# Substitutions in a minibinder against an Hsp20 family protein

The target is an Hsp20/alpha crystallin family protein from a Calditrichota bacterium.

Target sequence: MTDPKHHSLKPATSTSLQLISPVRADLLPRPRYYLVPEVEIIATAQEILLIIDMPGVPDEWLDVVLDRDQLTVEGIVRMPAEIAANERHFFAFRRQFRIEESIDRRKVSGSFRDGELRIHLPRQDGAKPVKIRIK

Starting binder: MKEELKKIVELLKSKAEEAKKQGIDFDKMSKEELFIIGQSIYSDLVSNGIAPRGSNEFSVEIGKQFVKFAEELNK

Modelled complex:
């Protein structure tokens, strides 16, 4: 079982996980439609990796919020002028996850590129294997 | 690139015809709804490894092509 390593995720997309941004979350466009994104979940002894597919979402319209044990992901897509008569027509990918207590919430990180959001949820150190000596 | 778009649009077309046989009525959907459905189908094809992941611009173009196809089906 081999998962993408943390270092393979380029820093250029790391800003997607910050709750403090140059654009306040309440200033994001209001979508008219919501879709549930496709998600792949890869679990190892060290982490849970979420791979969330949101094609067409630009970096600046991605919102990832962890509140207690609830992780909310929302990515907004502007509809092209050919499709929407009103330029303010948007739709969003949105999904919520419940995060296990074993996850070290302080070490959550992610990257976003070409509509693919990767979220790394590392397990706390106490969840790692401990070698037991038999006398 | 243009050939990759055509291949993906053909896959979308196949999925749309399948959905129509199962009772989905594209006639009652707006262009916005059709665009969103195209994006959803493309996302499913990418996540299942059937279609390659493209840029945001490519993904938007896929949605536009699906709208055109769905409108042709309603003729």
């Amino acid at each position: 079982m081999t998962d993408p390593k943390h270092h393979s995720l380029k820093p250029a997309t790391s800003t997607s996980l910050q709750l403090i941004s140059p654009v306040r979350a309440d200033l994001l466009p209001r979508p008219r439609y919501y879709l549930v994104p496709e998600v792949e979940i890869i679990a190892t002894a060290q982490e849970i990796l979420l791979i969330i597919d949101m094609p067409g979402v630009p970096d600046e319209w991605l919102d990832v919020v962890l509140d207690r044990d609830q992780l909310t992901v929302e990515g907004i897509v502007r509809m092209p002028a050919e499709i929407a008569a009103n330029e303010r027509h948007f739709f969003a990918f949105r999904r919520q996850f419940r995060i296990e207590e074993s996850i070290d919430r302080r070490k959550v990180s992610g990257s976003f590129r070409d509509g693919e959001l990767r979220i790394h949820l590392p397990r706390q150190d106490g969840a790692k294997p401990v070698k037991i000596r038999i006398k | 690139m243009k050939e990759e778009l055509k291949k993906i649009v053909e896959l979308l077309k196949s999925k749309a015809e399948e959905a129509k046989k199962q009772g989905i009525d594209f006639d009652k959907m707006s262009k916005e709804e059709l665009f969103i459905i195209g994006q959803s189908i493309y996302s499913d094809l990418v996540s299942n490894g059937i279609a390659p992941r493209g840029s945001n611009e490519f993904s938007v173009e896929i949605g536009k092509q699906f709208v055109k196809f769905a409108e042709e089906l309603n003729k």

All structures and effects described here come from computation, and none has been measured experimentally.

## R53→T

What happens when the binder's loop residue R53 becomes threonine? The substitution is predicted to weaken binding greatly. Arginine forms salt bridges with the target's D53 and E116, which a short, neutral side chain cannot do. The candidate has no reliable placement, so its contacts are unknown.

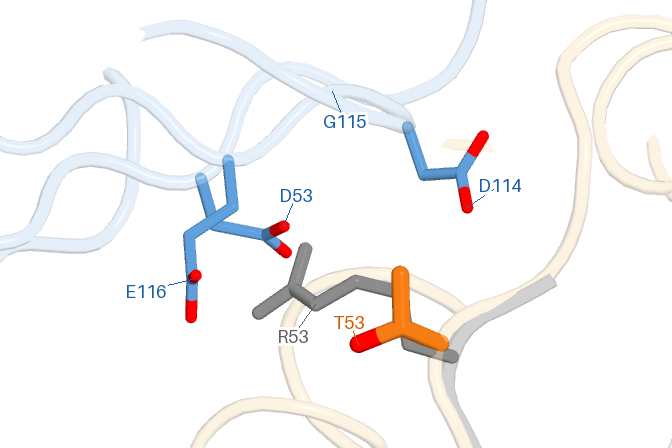
R53→T laid onto the earlier pose, with the old side chain gray, the new one orange and target D53, D114, G115 and E116 blue. These views use one predicted model apiece and draw its polar contacts as dashes; the text follows the consensus of the predictions, so the two can differ.

## R53→L

And leucine at the same position? It is predicted to be tolerated, though the starting design stays. The salt bridges disappear, but leucine rests against target P55, D114, G115 and E116, suggesting that packing can compensate for lost charge.

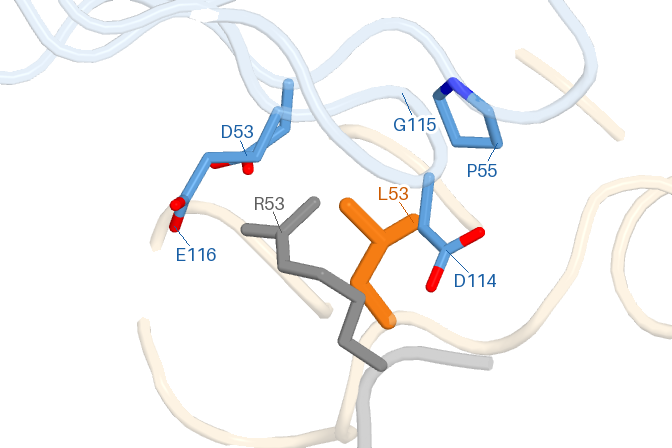
R53→L among target D53, P55, D114, G115 and E116.

## E32→A

What if E32, in the binder's second helix, shrinks to alanine? The modelled interface fares about the same, and alanine is not kept. Glutamate pairs with target R32 and hydrogen-bonds to Y33 and H89, whereas alanine only grazes M79, I83 and F91. Those polar bonds may offer little net benefit.

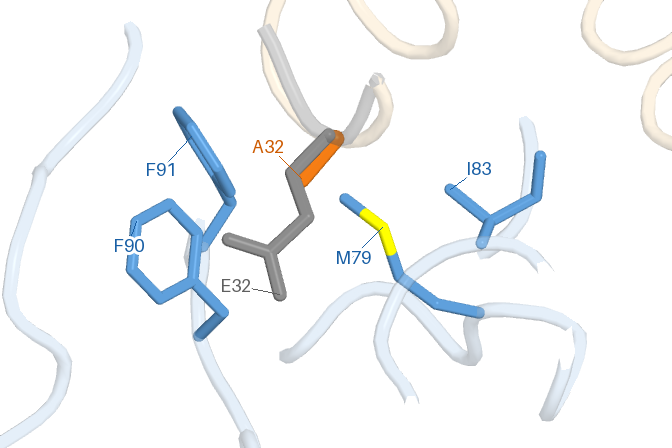
E32→A near target M79, I83 and F91, with the old binder laid onto the new pose.

## R53→S

How does serine do in place of binder R53? The modelled interface deteriorates sharply. No dependable pose emerges, but serine, like threonine, probably supplies neither arginine's charge pairing nor leucine's packing.

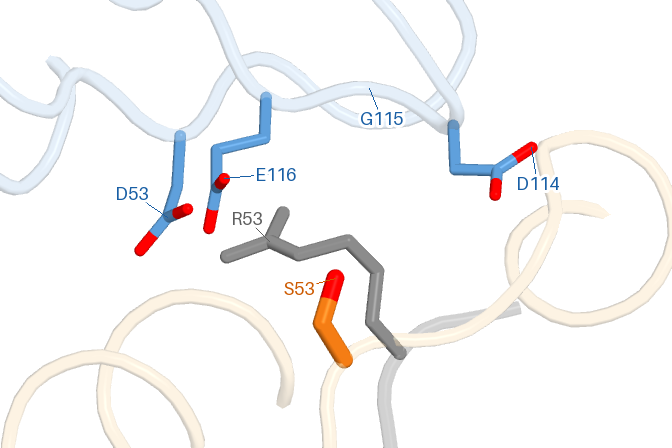
R53→S beside target D53, D114, G115 and E116.

## R53→K

Can lysine stand in for binder R53? It is predicted to weaken binding, though less than serine or threonine. Its placement is uncertain, so contacts cannot explain why, but positive charge alone seems insufficient.

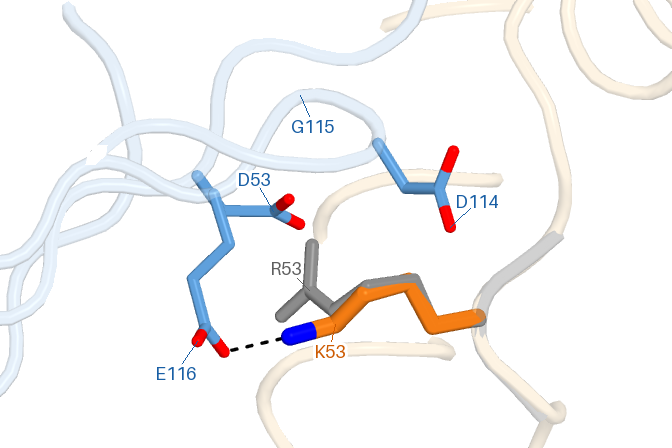
R53→K beside target D53, D114, G115 and E116.

## N56→V

What follows when N56, in the binder's third helix, becomes valine? The modelled interface improves, making this the best design so far. Asparagine hydrogen-bonds to the backbone of target G56 and V57, while valine lies against G56 and P58. A compact nonpolar group may suit this loop because it covers the proline without the cost of stripping water from an amide.

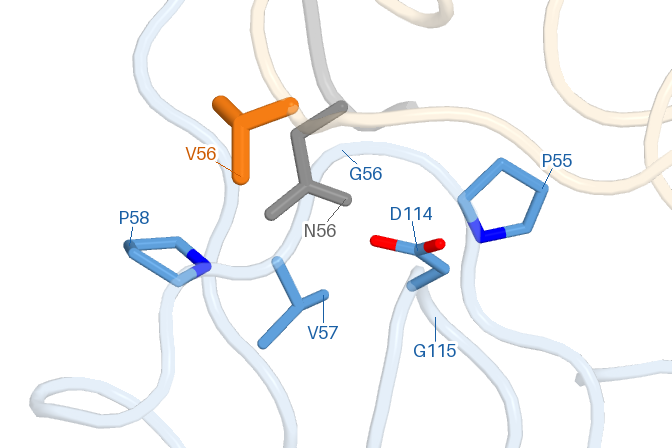
N56→V with target P55, G56, V57 and P58.

## E32→D/Q39→E/R53→F

With V56 carried forward, what do E32→D, Q39→E and R53→F do to the binder? Together they are predicted to be severely damaging. Beforehand, E32 hydrogen-bonds to target H89, Q39 to the backbone of target P55, and R53 pairs with target acids. Afterward there is no trustworthy pose, and no single substitution can be blamed.

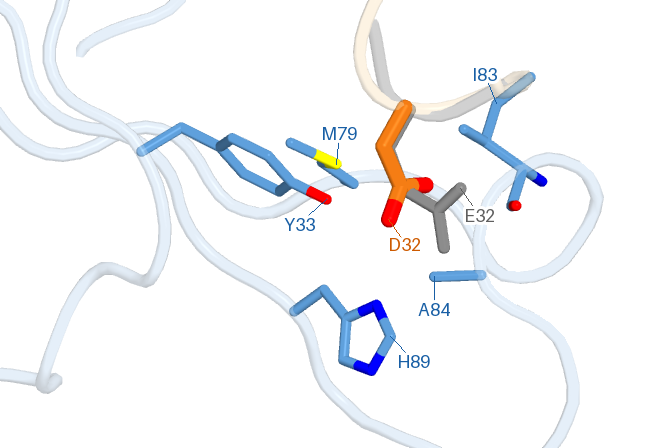
E32→D laid onto the earlier pose, near target Y33, M79, I83 and H89.

## R53→V

How about valine for binder R53? Predicted binding weakens greatly. The salt bridges to target D53 and E116 give way to contact with D114 alone. Valine is nonpolar like leucine, but probably too short to cover the same surface.

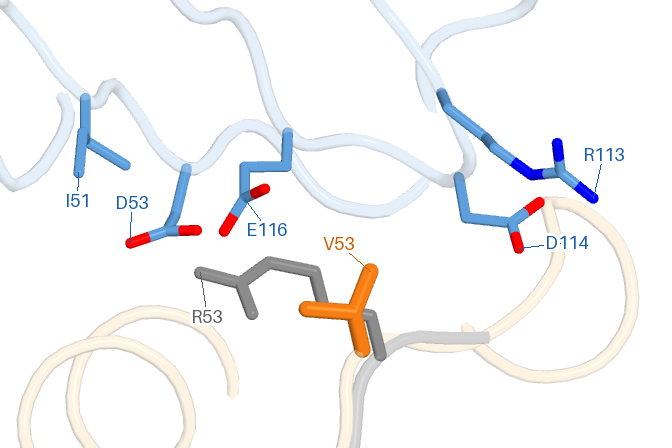
R53→V with target I51, D53, D114 and E116.

## S30→I

What does isoleucine do at the binder's loop residue S30? It is predicted to be damaging. Serine only brushes target Y33, and isoleucine makes no lasting contact, so the contacts leave the loss largely unexplained.

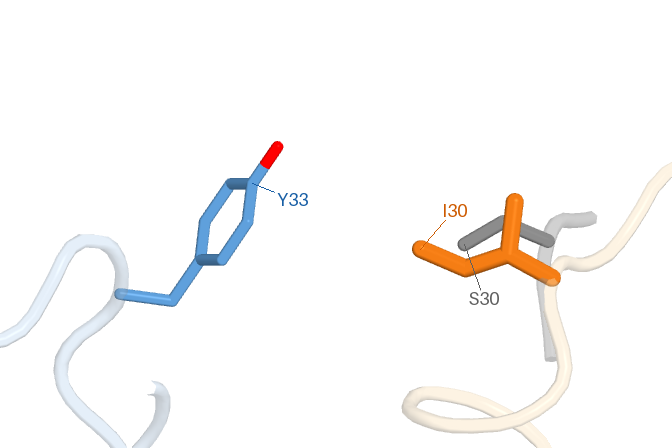
S30→I near target Y33.

## Q39→I

And isoleucine at Q39, in the binder's second helix? This is predicted to strengthen binding greatly, and the candidate becomes the best design so far. Glutamine touches target F91 and hydrogen-bonds to the backbone of P55. Isoleucine gives up that bond and nestles against both F91 and F93. These aromatic strand residues likely favor a hydrocarbon neighbor that shields them from water.

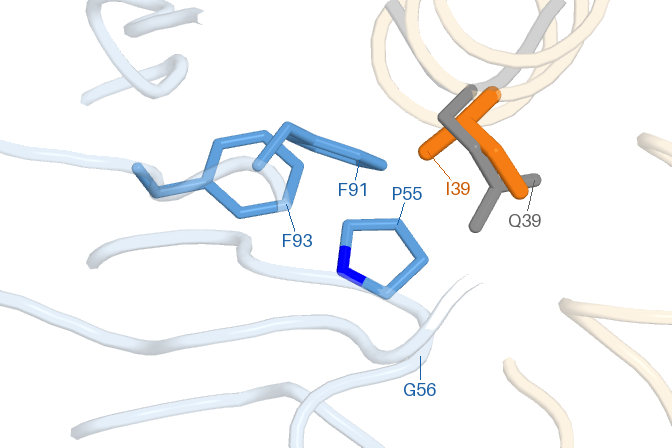
Q39→I with target P55, G56, F91 and F93.

## I37→M

Does methionine at binder I37 make a difference? Predicted binding is essentially unchanged, and isoleucine stays. Although the position lies in the second helix, neither side chain consistently reaches the target.

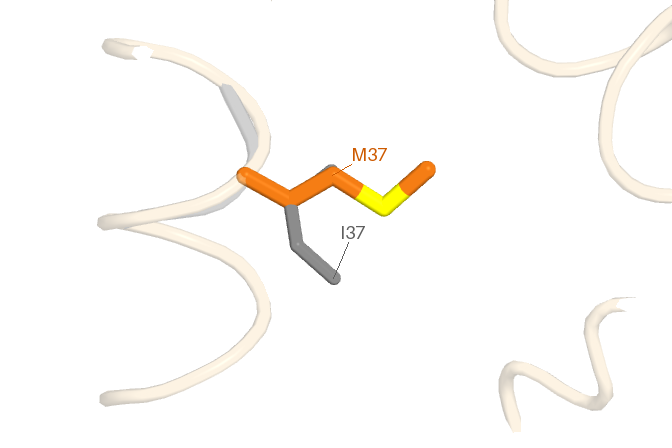
I37→M, with no target residue close enough to draw.

## E33→K/I36→F/S55→A

What if the binder takes E33→K and I36→F in its second helix, plus S55→A in the following loop? The modelled interface deteriorates badly. K33 scarcely reaches target Y33, which E33 leaned on. F36 keeps isoleucine's contacts with target Y33, L35 and F91 but loses M79, while position 55 still only skims target D114. The rigid ring may fit poorly, though its effect is not isolated.

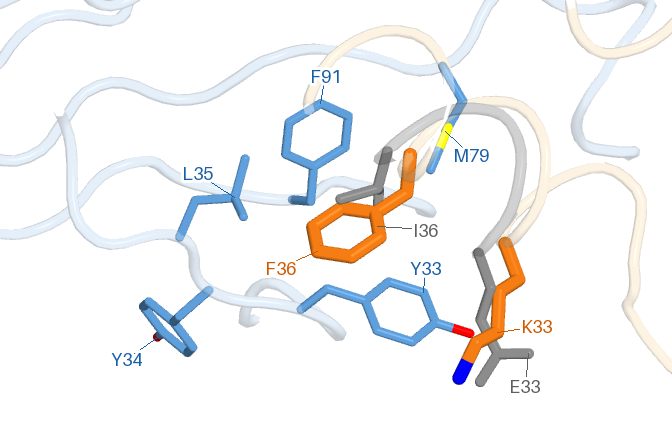
I36→F and E33→K with target Y33, L35, M79 and F91.

## E32→I/I39→F/V46→K

How does the binder's second helix take E32→I, I39→F and V46→K? The combination is predicted to weaken binding. F39 adds target P55, G56 and V77 to its neighbors, and K46 forms a salt bridge with target D53, which valine hardly reached. However, I32 loses glutamate's polar bonds, and binder I36 parts from target M79. The cause cannot be singled out, but new contacts evidently do not guarantee a gain.

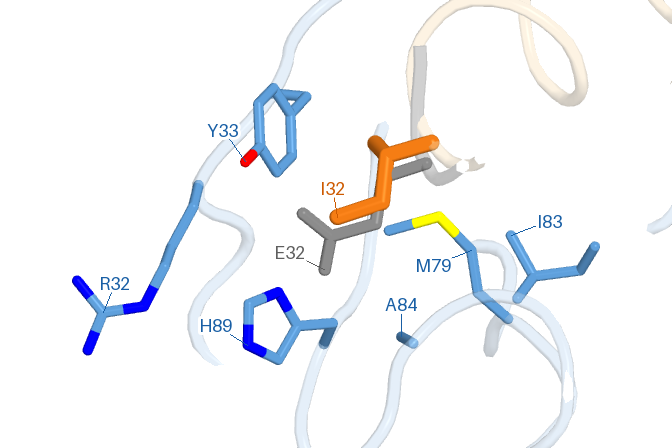
E32→I with target R32, Y33, M79 and H89.

## E32→R

What about reversing the charge of binder E32 with arginine? This is predicted to be damaging. Arginine finds a salt bridge with target E87 but forfeits the one with target R32, along with hydrogen bonds to Y33 and H89. Since alanine lost those bonds harmlessly in an earlier design, added bulk or positive charge near the target's arginine is the likelier problem.

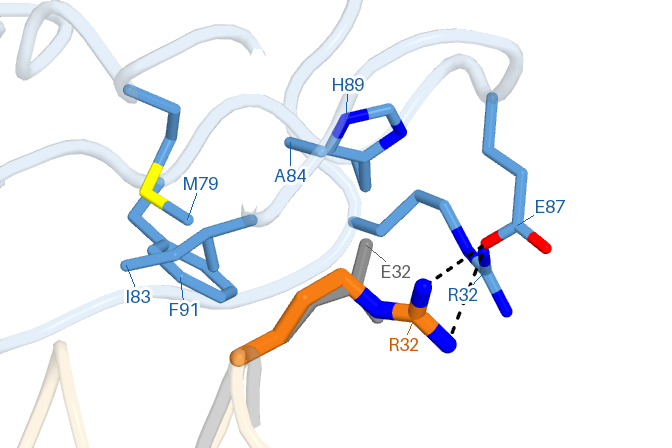
E32→R with target R32, M79, I83, E87 and H89.

## S55→H

What comes of histidine at the binder's loop residue S55? The modelled interface deteriorates. Histidine hydrogen-bonds to target D114, which serine only grazes, so the contacts do not account for the result.

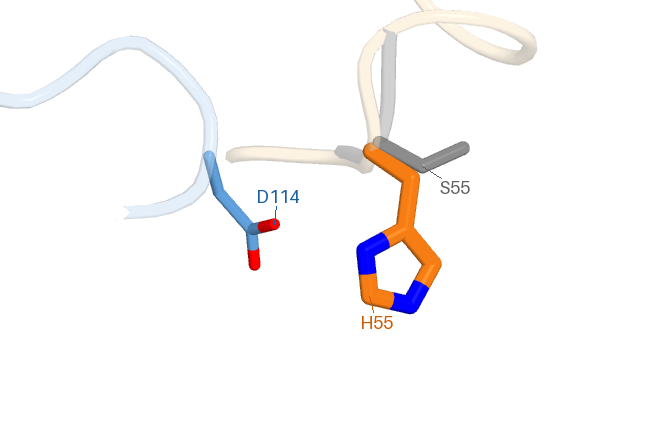
S55→H beside target D114.

## K31→R

How does arginine compare with K31 in the binder's second helix? It is predicted to be tolerated, without a gain to carry forward. Both lie against target I83, and arginine adds a hydrogen bond to the backbone of E82, perhaps worth little in competition with water.

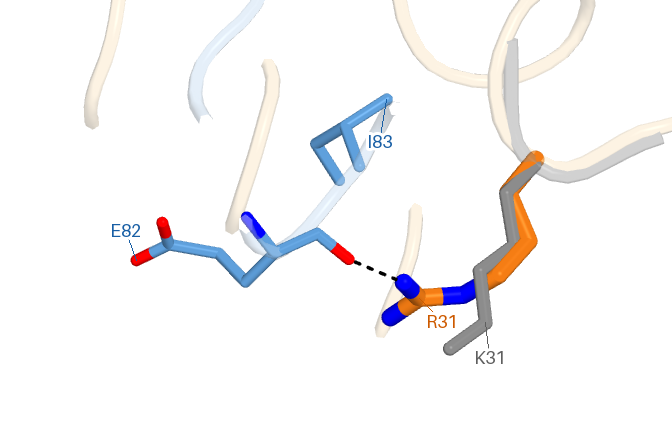
K31→R beside target E82 and I83.

## V9→F/V46→I/V60→E

What results from V9→F, V46→I and V60→E, one in each binder helix? The set is predicted to be advantageous and is carried forward. E60 keeps valine's contact with target P80 and adds a salt bridge to R78. I46 settles against target P55, whereas V46 only brushed D53. Position 9 has no stable target contact before or after. Both the salt bridge and the packing could help, but neither is tested alone.

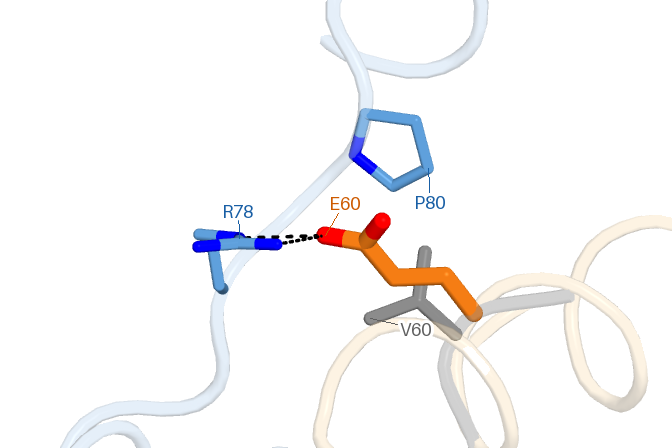
V60→E near target R78 and P80, with the old binder laid onto the new pose.

## S43→L

What does leucine bring at S43, in the binder's second helix? Predicted binding stays about level, so serine remains. Leucine extends serine's contact with target P55 to E38, D53 and F93. Covering acidic groups with hydrocarbon may cancel the benefit of that packing.

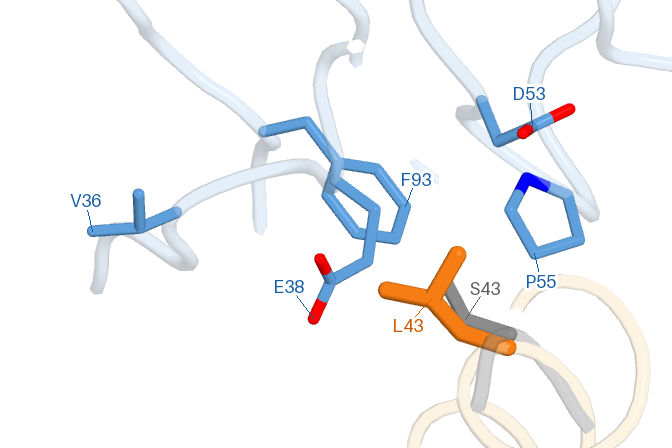
S43→L with target E38, D53, P55 and F93.

## What the predictions favor

The best design overall carries V9→F/Q39→I/V46→I/N56→V/V60→E and is predicted to bind far more strongly than the starting binder.

Final binder: MKEELKKIFELLKSKAEEAKKQGIDFDKMSKEELFIIGISIYSDLISNGIAPRGSVEFSEEIGKQFVKFAEELNK

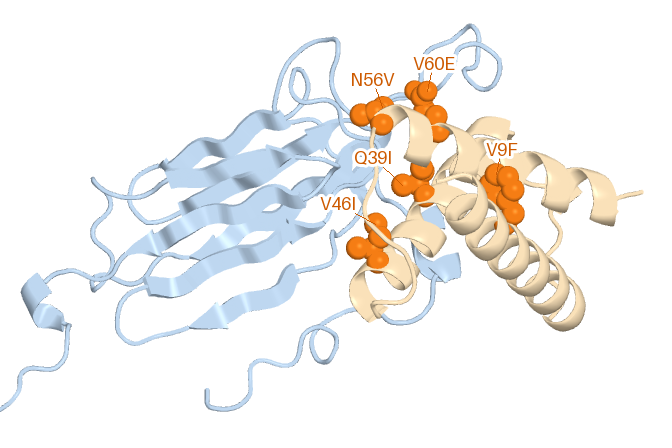
The final complex, with the target pale blue, the binder pale orange and side chains that differ from the start as orange spheres.

So what does this target want? The predictions favor branched, nonpolar side chains on its hydrophobic surfaces. The clearest cases are binder I39, beside target P55 and F93 in the final model, and binder V56, against target G56 and P58. Binder F35 and I36 cover the patch around target M79, while I46, introduced only in combination, joins Y42 on target P55.

Around this packing, the predictions favor complementary charges: binder R53 with target D53 and E116, binder E57 and E60 with target R78, and binder K64 with target E82. Of these binder positions, only 53 is tested alone, and it appears to need arginine or a well-fitting leucine.

In the binder, the predictions argue against serine, threonine, valine or lysine at 53, arginine at 32, isoleucine at 30 and histidine at 55. Phenylalanine at 36 or 39 remains suspect, although each appears only alongside other substitutions.